# Mutating a minibinder against a type VI secretion lipoprotein

The target is a VC_A0113 family type VI secretion lipoprotein from *Desulfocurvibacter africanus*. All structures and binding effects here come from computational prediction, not laboratory measurement.

Target sequence: MASYSIPIWFFLLPLIVGCGGKSGSVIWSHAKDAISLEIVADGSLNQYAGEPHTLALCVHQLSDPDKFGELSGTPSGVLALLKCDSFDASVSGYRRIVAQPGEQKILFLDRAENARFIGISAGYYNVNPAQATRLFEIPIDEHKQGYIPFFRDTVRQPGRLKINLLLDPQEIQDVGGD

Starting minibinder, 64 residues: MQILLEIDKEKAEKYGLKYDPENKTFYFEYKGEDFDVIEDDGKFYVQAFGYTKEELEELFKDVQ

The predicted pose of the binder on its target:
């Protein structure tokens, strides 16, 4: 007769474990003007042969950052990025832009479907890979959706991204506190 | 090493500046070689790799 007292709270313990139910997947959809790119170019931008010069950049939108990171590691890899094309299946979009010495401008880009990262490469005449590329992660936002109380789902979706791109004479400035 | 040279769109059209609608890019077949062309704010730039500034300017003198 050892089982006349099973604590009632012992059967209630598993209910707390179920509190972790959440919507997990992100819908990586296209979104108009979801990326803002502010460009501030130094007056001595891309200096060579004693003069500042126009700088070409490529903005890649990427589903996966690994190939961009690999290419960013060498001068020849950066030149491949600057062709501004689909270098592999991770590229969801790309756009050529230029910056003039002393120019300040803001661009709005549509976020491509499946884009999770933004890779930027700058075509300085004297290429240094560590100084010529930057990688940004697109943020994920969460919110509740649904008309029916108690049945609203948590929705995770890509958020807006603001990039401040400061272009020094020979490099992209590290704005992250380096 | 990348170099950009500004070109005159109308002159380049006489020498074969074309738009690729699939890739939404311009290109220029000139003297048997293809060159990518960047458009920004109504200005057009030929993009070249491995040229000096003097070589590029001489090569494209008729479209500047």
């Amino acid at each position: 007769m050892a089982s006349y007292s099973i604590p009632i709270w012992f059967f209630l313990l598993p209910l707390i474990v179920g509190c972790g139910g959440k919507s997990g997947s992100v819908i990586w959809s296209h979104a108009k003007d979801a990326i803002s790119l502010e460009i501030v170019a130094d007056g001595s931008l891309n200096q060579y042969a004693g003069e500042p010069h126009t700088l070409a950049l490529c903005v890649h939108q990427l589903s996966d950052p690994d190939k961009f990171g690999e290419l960013s590691g060498t001068p020849s890899g950066v030149l491949a990025l600057l062709k501004c094309d689909s270098f592999d299946a991770s590229v969801s979009g790309y756009r050529r832009i230029v910056a003039q010495p002393g120019e300040q401008k803001i661009l709005f880009l549509d976020r491509a479907e499946n884009a999770r990262f933004i890779g930027i490469s700058a075509g300085y005449y004297n290429v240094n890979p560590a100084q010529a590329t930057r990688l940004f992660e697109i943020p994920i936002d969460e919110h509740k959706q649904g008309y029916i109380p108690f049945f609203r789902d948590t929705v995770r979706q890509p958020g807006r991204l603001k990039i401040n791109l400061l272009l020094d004479p020979q490099e992209i400035q590290d704005v992250g506190g380096d | 090493m990348q170099i950009l040279l500004e070109i005159d769109k109308e002159k380049a059209e006489k020498y074969g500046l074309k738009y690729d609608p699939e890739n939404k890019t311009f290109y220029f077949e000139y003297k048997g070689e293809d060159f990518d062309v960047i458009e920004d704010d109504g200005k057009f730039y030929v993009q070249a790799f491995g040229y000096t500034k003097e070589e590029l300017e001489e090569l494209f003198k008729d479209v500047q």

The binder meets the target mainly through its strands. Its N-terminal residues lie against target Thr54, Ala56, Gly123 and Tyr125. Its fourth strand crosses target Arg96, Val98 and Lys105, and its fifth runs from target Gln100 to a helix bearing Leu79, Leu82 and Lys83. This design is the first running best.

## Arginine in place of Ile3, asparagine in place of Asp36

Binder Ile3 rests on target Tyr125, and binder Asp36 forms a salt bridge with target Arg96. Together, the mutations leave predicted binding about as it is, and neither is kept. Arg3 only grazes target Tyr48 and Tyr125. Asn36 lies against Arg96 and hydrogen-bonds to the target backbone at Lys83, which may offset the lost charge pair.

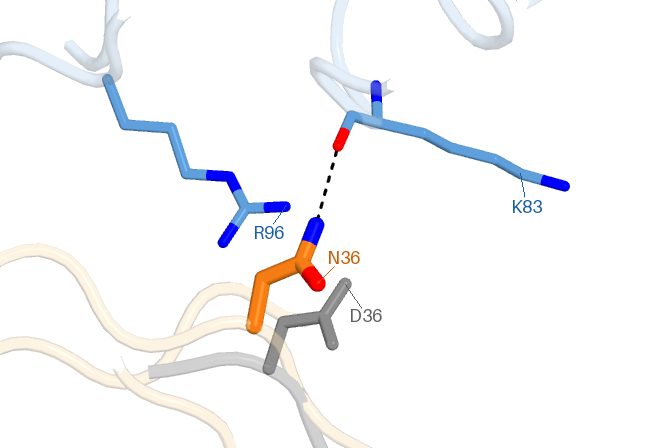
Asparagine in place of Asp36 near target Lys83 and Arg96, with the old side chain gray, the new one orange and target residues blue. Each close-up shows one of several predicted models, with close polar atoms joined by dashes; the description keeps to bonds found in a majority of the models.

## Glutamate in place of Thr25

Thr25, on the binder's third strand, just brushes target Arg96. Predicted affinity after the mutation is essentially unchanged, so threonine stays. Glu25 makes a salt bridge with Arg96, but exposed charge pairs often gain little over contact with water.

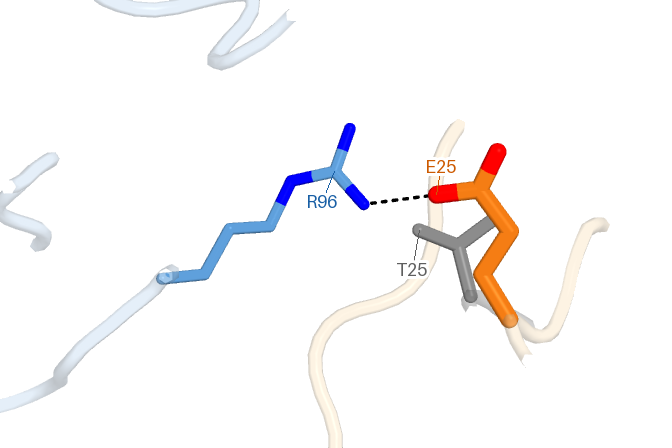
Glutamate in place of Thr25, with target Arg96.

## Threonine in place of Lys53

Lys53, in the binder's second helix, pairs with target Glu51. The variant's computed affinity falls relative to the running best, and it is dropped. No reliable pose emerges, perhaps because short, neutral threonine cannot replace lysine's reach and charge.

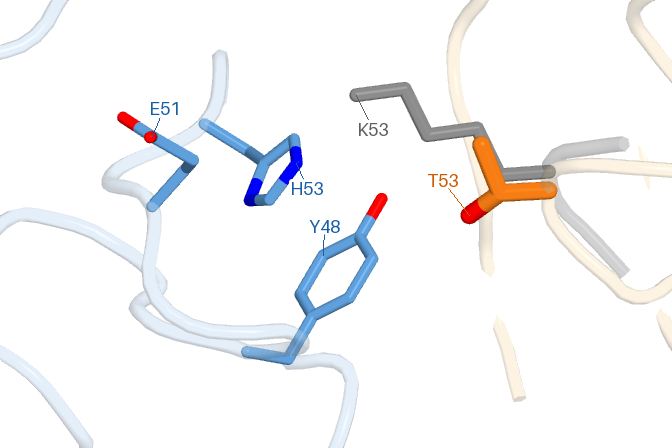
Threonine in place of Lys53, with target Tyr48, Glu51 and His53.

## Threonine in place of Ile3, isoleucine in place of Thr25

Binder Ile3 leans on target Tyr125, while binder Thr25 hardly reaches target Arg96. The pair strengthens predicted binding and becomes the running best. Thr3 only skims target Tyr48 and Tyr125, whereas Ile25 settles against Arg96. Nonpolar contact with arginine's long side chain could help, though this design cannot separate the mutations.

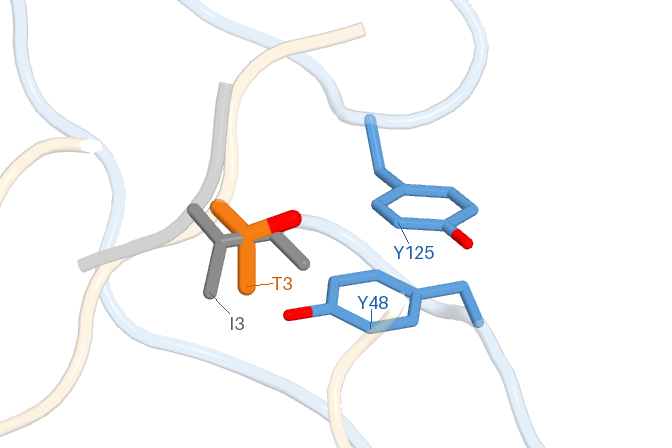
Threonine in place of Ile3, with target Tyr48 and Tyr125.

## Histidine in place of Thr52

Thr52 sits in a binder loop, in slight contact with target Tyr125. Modelled affinity is sharply reduced, and the mutation is discarded. The complex has no dependable pose. A ring may crowd this spot or disturb the loop.

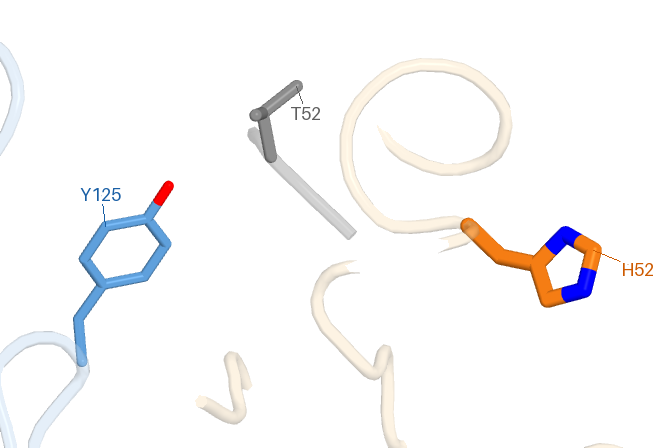
Histidine in place of Thr52, laid onto the earlier design's pose, with target Tyr125.

## Asparagine in place of Tyr45

Tyr45, on the binder's fifth strand, covers target Thr54 and Val98 and hydrogen-bonds to target Gln100. Predicted affinity drops far below the running best, so tyrosine stays. The variant cannot be placed with confidence; asparagine is probably too small and polar to cover this patch.

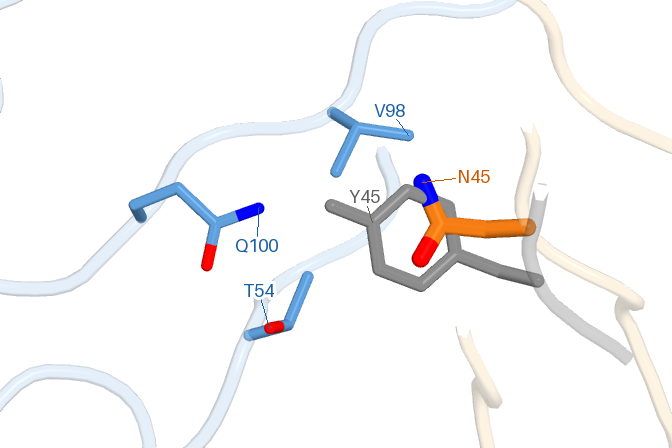
Asparagine in place of Tyr45, with target Thr54, Val98 and Gln100.

## Phenylalanine in place of Thr3

Binder Thr3 lightly touches target Tyr48 and Tyr125. The mutation weakens computed binding and is set aside. Phe3 packs against Tyr125, but binder Gln2 loses its hydrogen bond to target Gly123, and binder Leu4 trades target Thr54 for Val98. The ring seems to shift the first strand at a cost that new contacts do not repay.

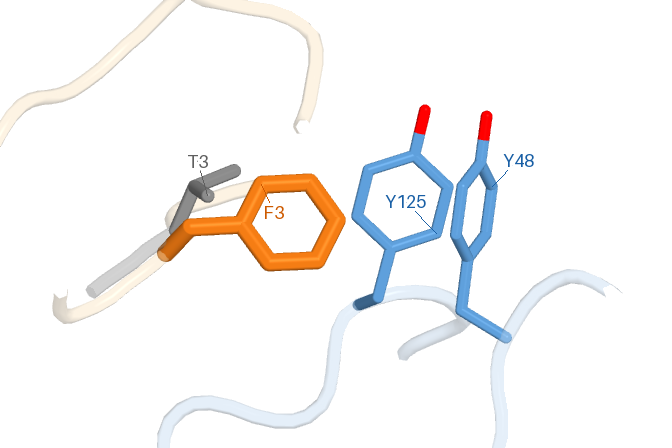
Phenylalanine in place of Thr3, with target Tyr48 and Tyr125.

## Valine in place of Gln2

Gln2, on the binder's first strand, touches target Gly123 and hydrogen-bonds to its backbone. Predicted affinity improves, making this the running best. Val2 stays against Gly123 and forms a backbone-to-backbone hydrogen bond with target Tyr125, although binder Asp36 loses its salt bridge to target Arg96. Valine favors an extended backbone, which may help the chains pair.

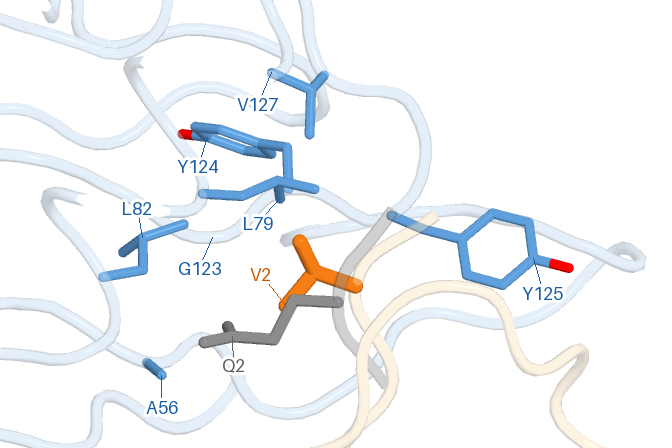
Valine in place of Gln2, with target residues including Leu82, Gly123 and Tyr125.

## Tyrosine in place of Leu4, phenylalanine in place of Asp40

Binder Leu4 nestles against target Thr54, Leu55 and Ala56. Binder Asp40 touches target Val98 and pairs with target Lys105. Modelled affinity falls far short of the running best, and both mutations are dropped. No credible pose results. Crowding at position 4, the lost charge at position 40, or both could be responsible.

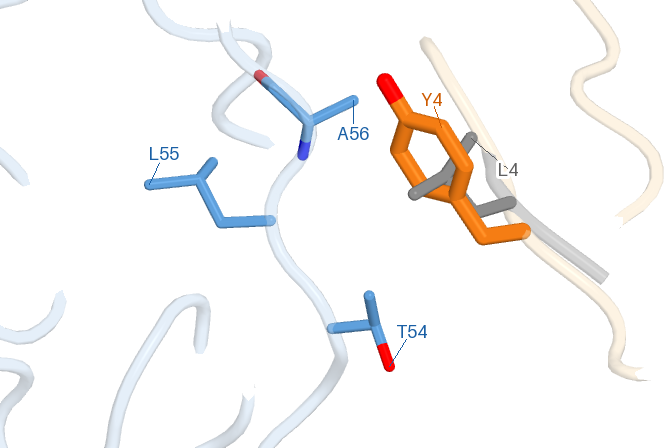
Tyrosine in place of Leu4, with target Thr54, Leu55 and Ala56.

## Lysine in place of Glu13

Glu13, in the binder's first helix, has no lasting contact with the target. The mutation strengthens predicted binding and joins the running best. Lys13 has no lasting contact either, so the interface offers no explanation; an effect on overall charge or the fold is possible.

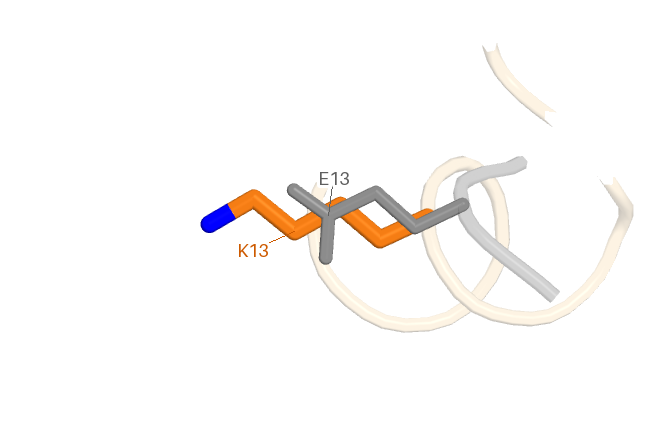
Lysine in place of Glu13, with no target residue close enough to draw.

## Tryptophan in place of Tyr45

Binder Tyr45 still lies over target Thr54 and Val98, hydrogen-bonded to Gln100. Computed affinity improves, and this design becomes the running best. Trp45 gives up the hydrogen bond but packs against all of these residues, while binder Asp40 gains a hydrogen bond to the Val98 backbone. Given the asparagine result, broad coverage appears to matter more here than a polar group.

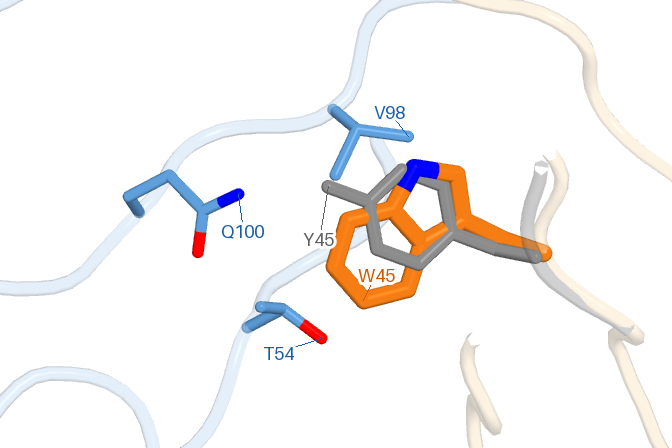
Tryptophan in place of Tyr45, with target Thr54, Val98 and Gln100.

## Leucine in place of Val2, tyrosine in place of Trp45

Binder Val2 holds target Gly123 and the Tyr125 backbone, and binder Trp45 spans target Thr54, Val98 and Gln100. Predicted affinity decreases steeply against the running best, which stands. Leu2 reaches target Leu82 but loses the backbone pairing, and Tyr45 regains the Gln100 hydrogen bond without covering Thr54. Binder Asp36 loses a salt bridge it had formed with target Lys83, and Asp40 its hydrogen bond to Val98. Both mutations may contribute.

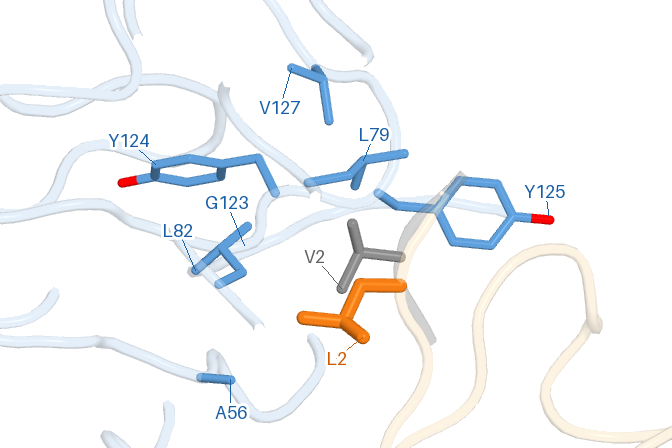
Leucine in place of Val2, with target residues including Leu82, Gly123 and Tyr125.

## Histidine in place of Glu29

Glu29, on the binder's third strand, makes no consistent target contact. The mutation weakens modelled binding and is not kept. His29 makes none either, leaving the decline unexplained.

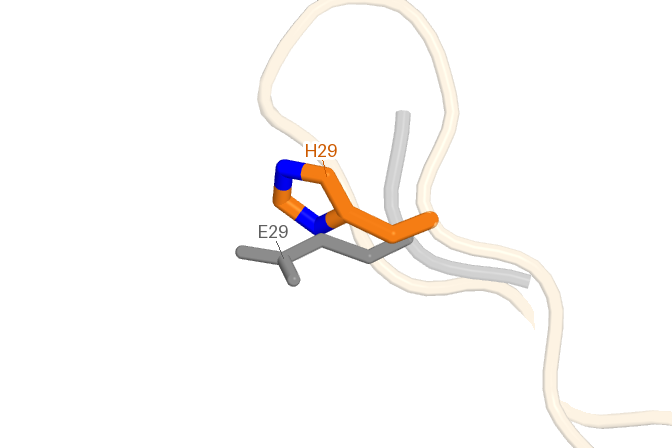
Histidine in place of Glu29, with no target residue close enough to draw.

## Serine in place of Asp40, serine in place of Tyr51

Binder Asp40 contacts target Ile97, Val98 and Lys105, while binder loop residue Tyr51 grazes target Tyr125. Predicted affinity is reduced, and the pair is dropped. Ser40 retains only its Val98 contacts, and Ser51 has no steady partner. Binder Asp41 takes over the Lys105 salt bridge but approaches the like charge of target Glu103. Binder Val2, Asp36 and Gln47 also lose polar contacts, suggesting a wider shift that cannot be assigned to either serine.

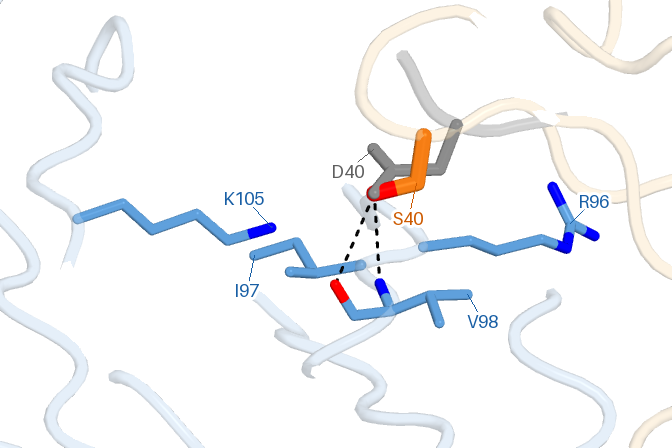
Serine in place of Asp40, with target Arg96, Ile97, Val98 and Lys105.

## Threonine in place of Ile25

Binder Ile25 rests against target Arg96. This reversal lowers computed affinity relative to the running best, so isoleucine stays. Thr25 also packs against Arg96, but presumably offers less nonpolar surface. The result supports a role for Ile25 in the earlier paired gain.

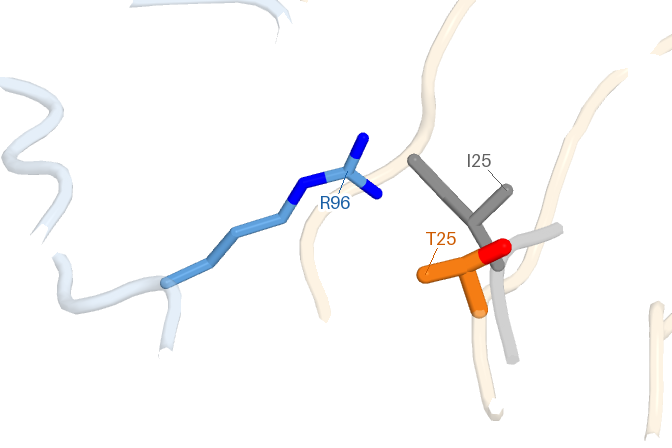
Threonine in place of Ile25, with target Arg96.

## Glycine in place of Thr52

Binder Thr52 remains on the fringe of target Tyr125. The mutation leaves predicted binding roughly as is and is not adopted. Gly52 keeps the same faint contact. This position seems to need little side chain, consistent with histidine having been too bulky.

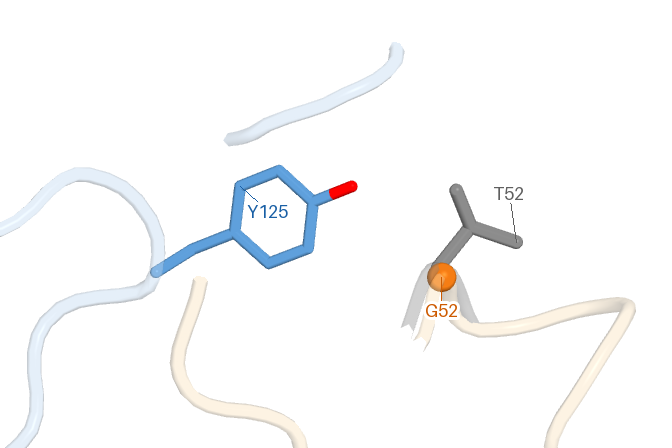
Glycine in place of Thr52, with target Tyr125.

## Tyrosine in place of Thr3, glutamate in place of Trp45

Binder Thr3 skims target Tyr48 and Tyr125, and binder Trp45 covers target Thr54, Val98 and Gln100. Modelled affinity is greatly reduced, and both mutations are discarded. No trustworthy pose is found. Either could be responsible, since a ring at position 3 and a small polar residue at position 45 each fared poorly before.

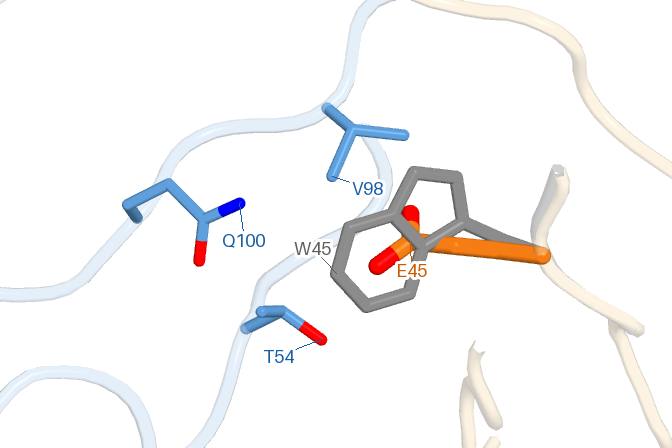
Glutamate in place of Trp45, laid onto the earlier design's pose, with target Thr54, Val98 and Gln100.

## Leucine in place of Lys43

Lys43, on the binder's fifth strand, just reaches target Gln100. Predicted affinity roughly matches the running best, which is retained. Leu43 is equally peripheral, and binder Lys53 loses contact with target His53 at no evident cost.

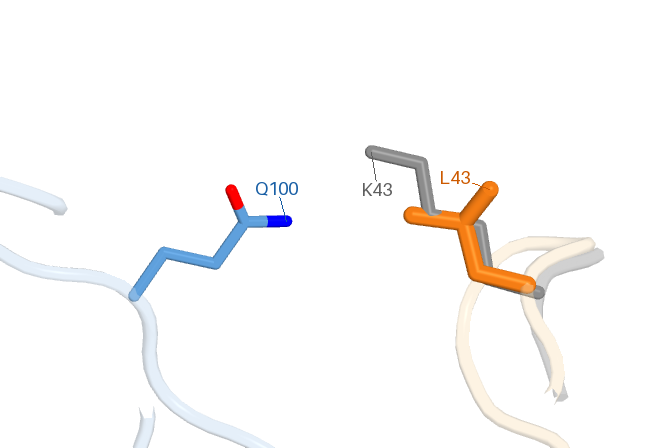
Leucine in place of Lys43, with target Gln100.

## The final design

The overall best carries Val2, Thr3, Lys13, Ile25 and Trp45. It is predicted to bind far better than the start, with a confidently modelled interface.

Final sequence: MVTLLEIDKEKAKKYGLKYDPENKIFYFEYKGEDFDVIEDDGKFWVQAFGYTKEELEELFKDVQ

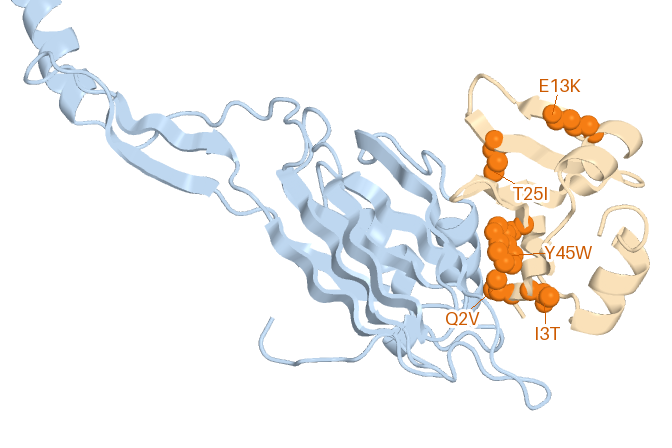
The final complex, with the target pale blue, the binder pale orange and side chains that differ from the start as orange spheres.

## What this target wants

The predictions favor a large aromatic at binder position 45, with tryptophan the best tried over target Thr54, Val98 and Gln100. They favor valine at position 2, pairing its backbone with target Tyr125, and nonpolar isoleucine at position 25 against target Arg96. Lys13 and Glu29 are also preferred, for reasons the contacts do not reveal.

The favored designs keep Leu4 against target Thr54, Leu55 and Ala56, and Asp40 by target Val98 and Lys105, though these were only mutated in pairs. Long, positive Lys53 is preferred to threonine near target Glu51 and His53. Binder Met1 on target Tyr125, Ile38 on Arg96, and Gln47 and Phe49 on the Leu82 helix complete the modelled interface but were never varied.

The predictions argue against small polar or acidic residues at position 45, rings at positions 3 and 52, and combinations that disturb the first strand's backbone pairing. An added salt bridge to target Arg96 brings no clear predicted gain.